Client: The target is a peptidoglycan endopeptidase from Sphingosinicellaceae: MPRHSRHIDIARAARACVGTRCRVQGRVPGLALDCIGVAIAAAKGAGLSLSVPHDYCLSADNRDRLAAGLAGAGCLPRDGKPLAGDLALIAVAPAQHHLAVCCGDTFVHAHFGLGRVVEAPLPPEWTPAAWRFPET

The starting design is an 80-residue minibinder: PPGLSPRLRRIAEEYLREILRRRGIAPDEVLEIRLRVDPANASEAELERGGWVYFELKIRGQPKPTFIAVPIYYAIAKAQ

Here is the predicted structure of the unmutated complex.
């Protein structure tokens, strides 16, 4: 796969998830499990493997634990705004974070209130931190 | 009642058109637009404070509908 087309493949794979219903397996708190599924699907569509332990539980209250989970899966933080093909760790509120796939000016994420994966702009008060998918 | 006021609907649709333009989707490629309101944020006052709506779109050449969500208060800010 050409190196420069990877961000296109990631964005395409994330967009293919749009409209998929979110399925809750029991009463697992946190939107992060749905958002992790989108990230895994985006990686798979670009020929990448995102390794997340099955029992991994992201704490929405703890940005450092979410970041450690991304690092443990092989993702690397990146300075600046998310670019197409990045993951975005988004602070929605001081103790609430979301994970989304950046497609450029829009982001694909599991929307808990709607029960579907959606594509949406990023409200300006939501502060994203950019993370790159693993190289392989 | 599922409708937005004409003002809020126009604002949300203008914002949707800008998103579609940035994605390179021409207006004539949009075969159908369905507005959906998040049931948890049904009142217009609640939508303006932090609610979302979403659009279900049929796009020429795409086998499945797509979904674009719009945060209403942000769409209002951008319209001004």
């Amino acid at each position: 796969m050409p190196r420069h087309s990877r961000h296109i493949d990631i964005a395409r794979a994330a967009r293919a998830c749009v409209g998929t219903r979110c399925r809750v397996q029991g009463r697992v708190p946190g939107l992060a499990l749905d958002c992790i599924g989108v990230a895994i699907a985006a990686a798979k569509g670009a020929g990448l493997s995102l390794s997340v332990p099955h029992d991994y539980c992201l704490s929405a209250d703890n940005r450092d634990r979410l970041a450690a989970g991304l690092a443990g899966a092989g993702c690397l933080p990146r300075d600046g705004k998310p670019l197409a093909g990045d993951l975005a760790l988004i602070a929605v509120a001081p103790a609430q974070h979301h994970l989304a796939v950046c497609c450029g000016d829009t982001f694909v994420h599991a929307h808990f209130g709607l029960g579907r994966v959606v594509e949406a702009p990023l409200p300006p008060e939501w502060t994203p931190a950019a993370w790159r998918f693993p190289e392989t | 009642p599922p409708g937005l006021s004409p003002r809020l609907r126009r604002i949300a649709e203008e914002y949707l058109r800008e998103i579609l333009r940035r994605r390179g989707i021409a207006p004539d490629e949009v075969l159908e637009i369905r507005l959906r309101v998040d049931p948890a944020n049904a009142s217009e006052a609640e939508l303006e404070r932090g609610g979302w709506v979403y659009f279900e779109l049929k796009i020429r050449g795409q086998p499945k509908p797509t979904f674009i969500a719009v945060p209403i208060y942000y769409a209002i800010a951008k319209a001004q």

How does it sit?

Consultant: All structures here are computed, so every binding outcome is a prediction, not a measurement. The binder's third strand forms backbone hydrogen bonds to target Glu119 through Phe67 and Ala69. On its first helix, Arg22 and Arg23 form salt bridges with target Asp105 and Glu119. Trp52, on its second strand, rests against target Ala120, Pro123 and Trp126.

Client: What does p.Tyr74Asn do in the binder's third helix?

Consultant: It is predicted to strengthen binding and enters the parent sequence, the best design so far. Tyrosine lies against target Pro124, whereas asparagine touches Pro123 and hydrogen-bonds to Glu125. A small polar group may suit this loop.

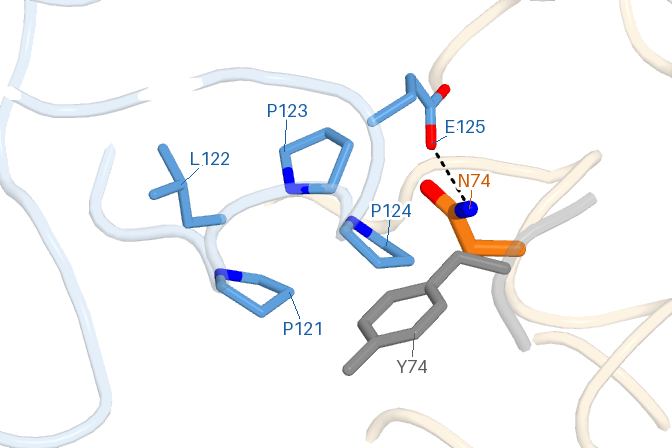
Position 74 in p.Tyr74Asn, with the old side chain gray, the new one orange and target Pro121 to Glu125 blue. Only one of the repeated predictions is pictured each time, with dashes for its possible hydrogen bonds; the discussion ignores those that don't recur across predictions.

Client: And p.Asp38Ala, in the first strand?

Consultant: Predicted binding is much weaker. Aspartate only grazes target Gly113 and Leu114, yet the alanine variant cannot be placed reliably. Such light contacts do not explain the loss.

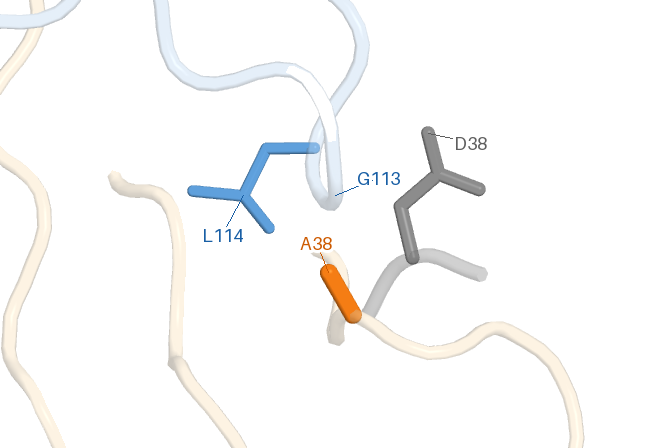
The p.Asp38Ala variant laid onto the parent's pose, near target Gly113 and Leu114.

Client: What about p.Tyr54Phe, in the second strand?

Consultant: It is predicted to be harmful. The ring still meets target Leu114 but loses its packing and hydrogen bond with Arg116, and binder Asn74 loses its bond to target Glu125. An aromatic ring here may need the hydroxyl to sit well.

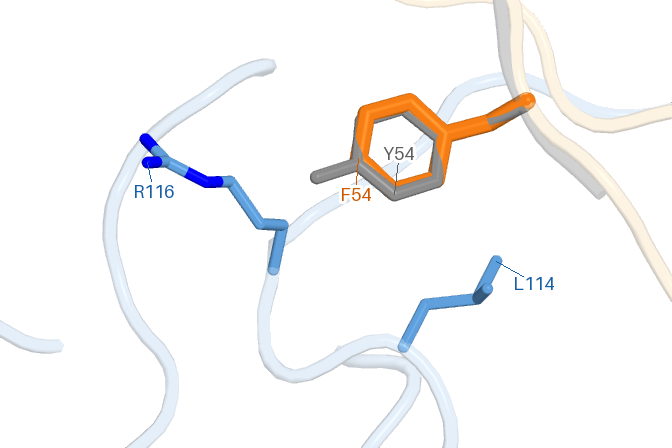
The p.Tyr54Phe swap beside target Leu114 and Arg116.

Client: How does p.Arg23Lys fare?

Consultant: It is predicted to weaken binding greatly. Arginine pairs with target Glu119 while lying against the similarly charged Arg15; with lysine, no dependable arrangement emerges. Arginine's reach and flat, spread-out charge probably matter.

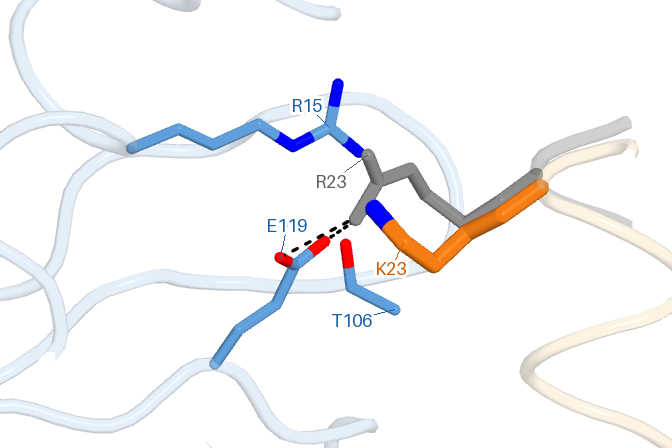
The p.Arg23Lys swap among target Arg15, Thr106 and Glu119.

Client: And p.Tyr15Val, on the same helix?

Consultant: This swap is predicted to be helpful and is carried forward. Tyrosine touches target Pro121, while valine has no lasting contact. However, binder Pro71 now meets target Pro123, and binder Tyr73 hydrogen-bonds to target Glu125. Removing the ring may let these residues settle closer.

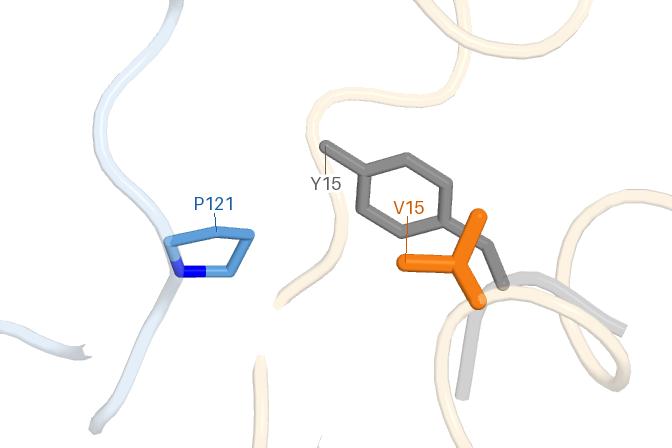
The p.Tyr15Val swap near target Pro121.

Client: What if p.Asn74Tyr follows?

Consultant: Predicted binding is weaker, so asparagine stays. It touches only target Pro123, whereas tyrosine spans Pro121 to Pro123. Meanwhile binder Trp52 loses target Leu114 and Pro123, so the broader packing may come at its expense.

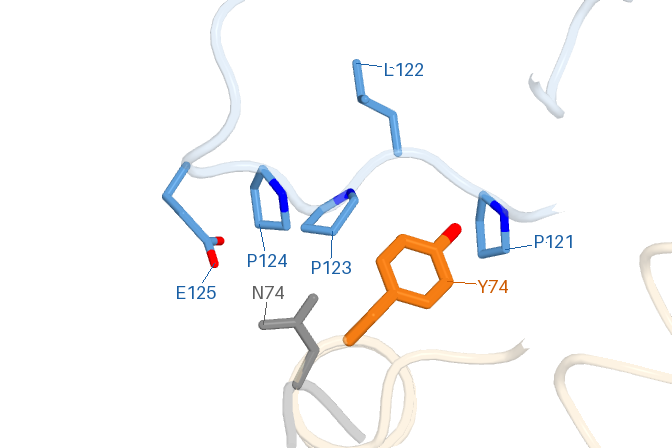
The p.Asn74Tyr swap along target Pro121 to Glu125.

Client: What comes of p.Phe67Ser + p.Ile68Ser, in the third strand?

Consultant: The pair is predicted to be very harmful. In the parent sequence, Phe67 covers target Val18, Gly19 and Arg116, and Ile68 just brushes target Glu119. With two serines, the binder's placement is uncertain. Lost packing or a less stable strand could be responsible, and neither swap can be blamed alone.

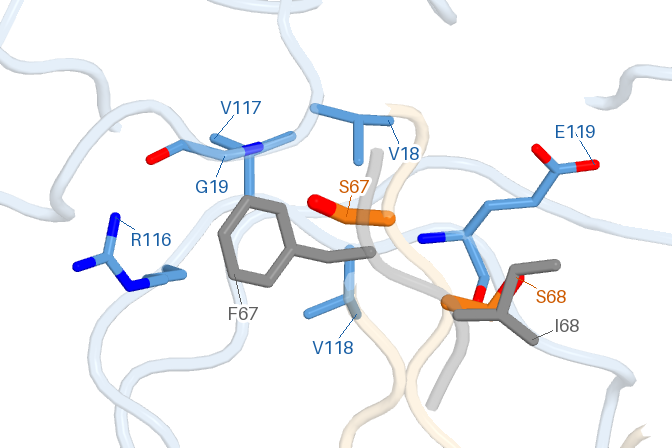
The p.Phe67Ser + p.Ile68Ser variant laid onto the parent's pose, by target Val18, Gly19 and Arg116 to Glu119.

Client: And p.Asp38Ser?

Consultant: It is predicted to weaken binding sharply. Aspartate skims target Gly113, while serine meets Leu114. Binder Trp52 loses that leucine, and binder Tyr73 loses target Glu125. Like alanine, serine may be too short, though the local contacts leave the reason unclear.

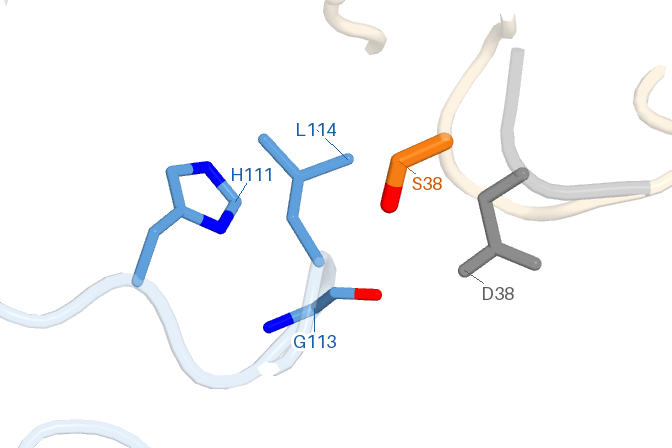
The p.Asp38Ser swap near target His111, Gly113 and Leu114, with the old binder laid onto the new pose.

Client: What does p.Ala69Trp do?

Consultant: Predicted binding is far weaker. Alanine sits against target Val118 while its backbone bonds to Glu119. Tryptophan yields no convincing complex, probably because its bulk obstructs close strand pairing.

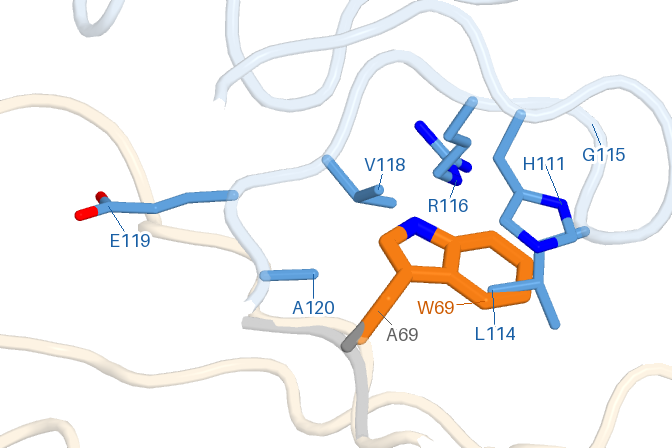
The p.Ala69Trp variant laid onto the parent's pose, near target His111, Val118 and Glu119.

Client: And p.Ala69Met?

Consultant: It too is predicted to be very harmful. Alanine's fit against target Val118 gives way to an unsettled binding mode, suggesting little room even for a flexible chain.

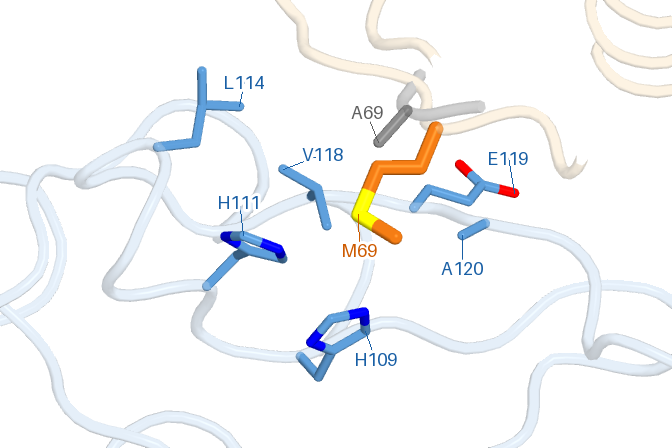
The p.Ala69Met swap near target His109, His111, Val118 and Glu119.

Client: How about p.Ile19His, in the first helix?

Consultant: This step is predicted to weaken binding severely. Isoleucine leans on target Pro121, and the histidine variant finds no trustworthy position. A polar ring may be a poor match for proline's nonpolar face.

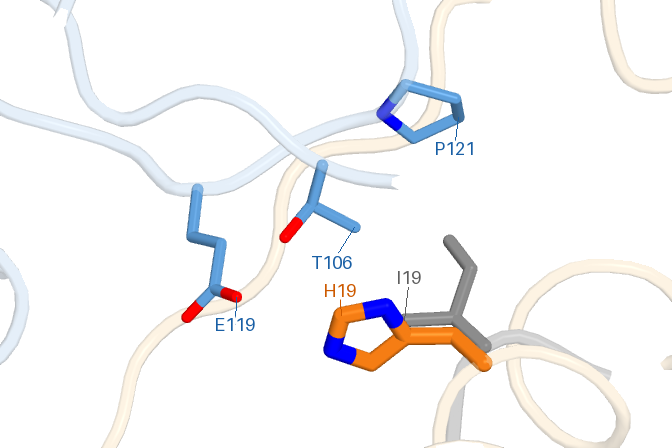
The p.Ile19His swap beside target Thr106, Glu119 and Pro121.

Client: And p.Tyr73Ser, in the third helix?

Consultant: Predicted binding is stronger, and serine joins the parent sequence. It keeps the hydrogen bond to target Glu125 while trading packing on that residue for Pro124. A hydroxyl on a shorter side chain may let the helix approach this loop more easily.

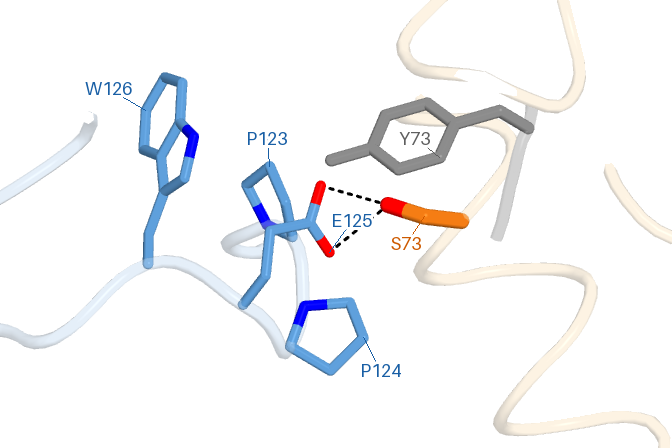
The p.Tyr73Ser swap along target Pro123 to Trp126.

Client: What about p.Tyr54Leu + p.Asn74Tyr?

Consultant: Together they are predicted to strengthen binding, and both are kept. Binder Leu54 retains target Leu114 but gives up Arg116 and Val118. Binder Tyr74 retains target Pro121 but lacks asparagine's bond to the Leu122 backbone. Binder Arg36 gains a hydrogen bond to the target's Leu114 backbone, though it nears the like charge of Arg116. Tyr74 alone is unfavorable in an earlier parent, so its effect may depend on context; this step isolates neither swap.

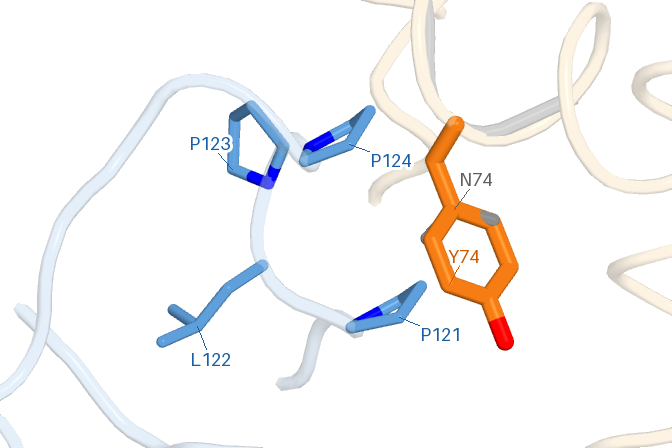
The p.Asn74Tyr swap along target Pro121 to Pro124.

Client: How does p.Phe67Asp fare?

Consultant: It is predicted to be harmless, with no clear gain, so phenylalanine stays. Packing against target Val18, Gly19 and Arg116 gives way to a salt bridge with Arg116, while the backbone bond to Glu119 persists. Binder Glu56 also pairs with that arginine, so charge pairing may offset the lost packing.

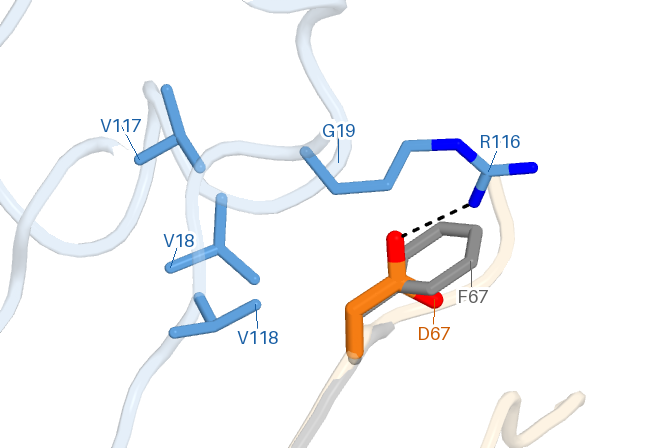
The p.Phe67Asp swap by target Val18, Gly19 and Arg116.

Client: And p.Asp38Gln?

Consultant: Predicted binding is about the same, and aspartate remains. Both residues contact target Gly113 and Leu114. In this parent, at least, a sufficiently long polar side chain seems to serve without a charge.

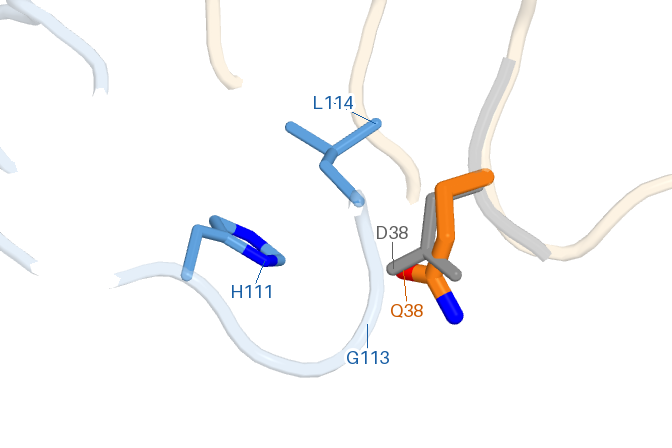
The p.Asp38Gln swap near target His111, Gly113 and Leu114.

Client: What does p.Ile68Tyr + p.Ala69Phe do?

Consultant: The pair is predicted to be very harmful. Tyrosine meets target Glu119 more fully than isoleucine, and phenylalanine adds His111 and Ala120 to alanine's contacts. But binder Ile19 loses target Pro121, and binder Arg36 loses its bond to target Leu114. Bulk at 69 may displace the binder, consistent with the single swaps there, though Tyr68 could contribute.

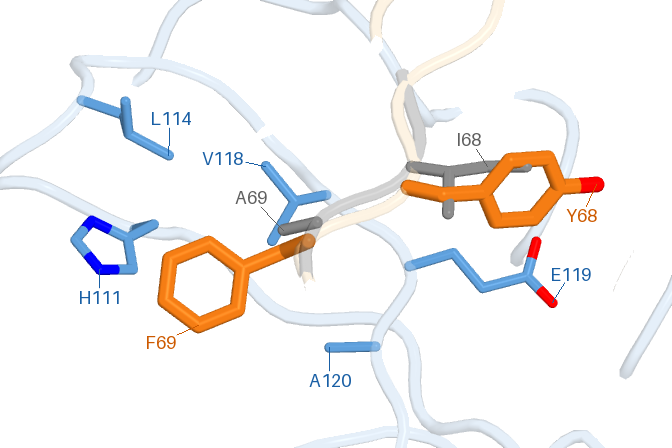
The p.Ile68Tyr + p.Ala69Phe swaps near target His111 and Val118 to Ala120.

Client: Which design is best overall?

Consultant: The one carrying p.Tyr15Val + p.Tyr54Leu + p.Tyr73Ser, with position 74 back at tyrosine. Its predicted binding is far stronger than the starting design's, and its sequence is: PPGLSPRLRRIAEEVLREILRRRGIAPDEVLEIRLRVDPANASEAELERGGWVLFELKIRGQPKPTFIAVPISYAIAKAQ

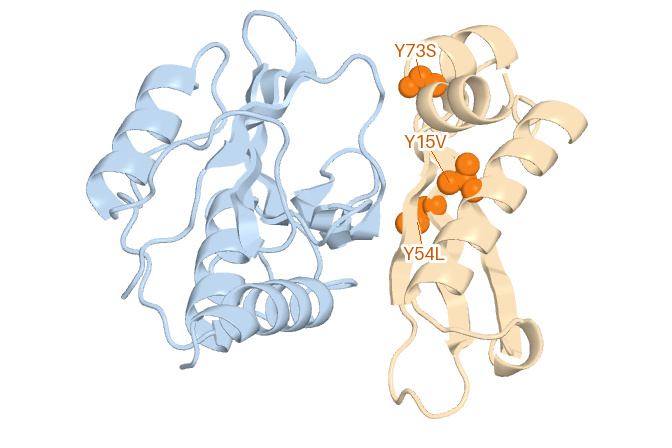
The final complex, with the target pale blue, the binder pale orange and side chains that differ from the start as orange spheres.

Client: What does this target want from a binder?

Consultant: The predictions favor a strand paired with target Glu119, with a small alanine at binder position 69 and either phenylalanine for packing or aspartate for a salt bridge at 67. On the first helix, they favor nonpolar Ile19 against target Pro121 and Arg23 against target Glu119. Binder Arg22, Trp52 and Pro71 also carry the modeled interface, though no swap tests them.

Around that core, they favor valine over tyrosine at binder position 15, a short hydrogen-bonding serine at 73, aspartate or glutamine at 38, and Leu54 together with Tyr74. They argue against bulk at 69, lysine at 23, histidine at 19, phenylalanine at 54, alanine or serine at 38, and paired serines at 67 and 68.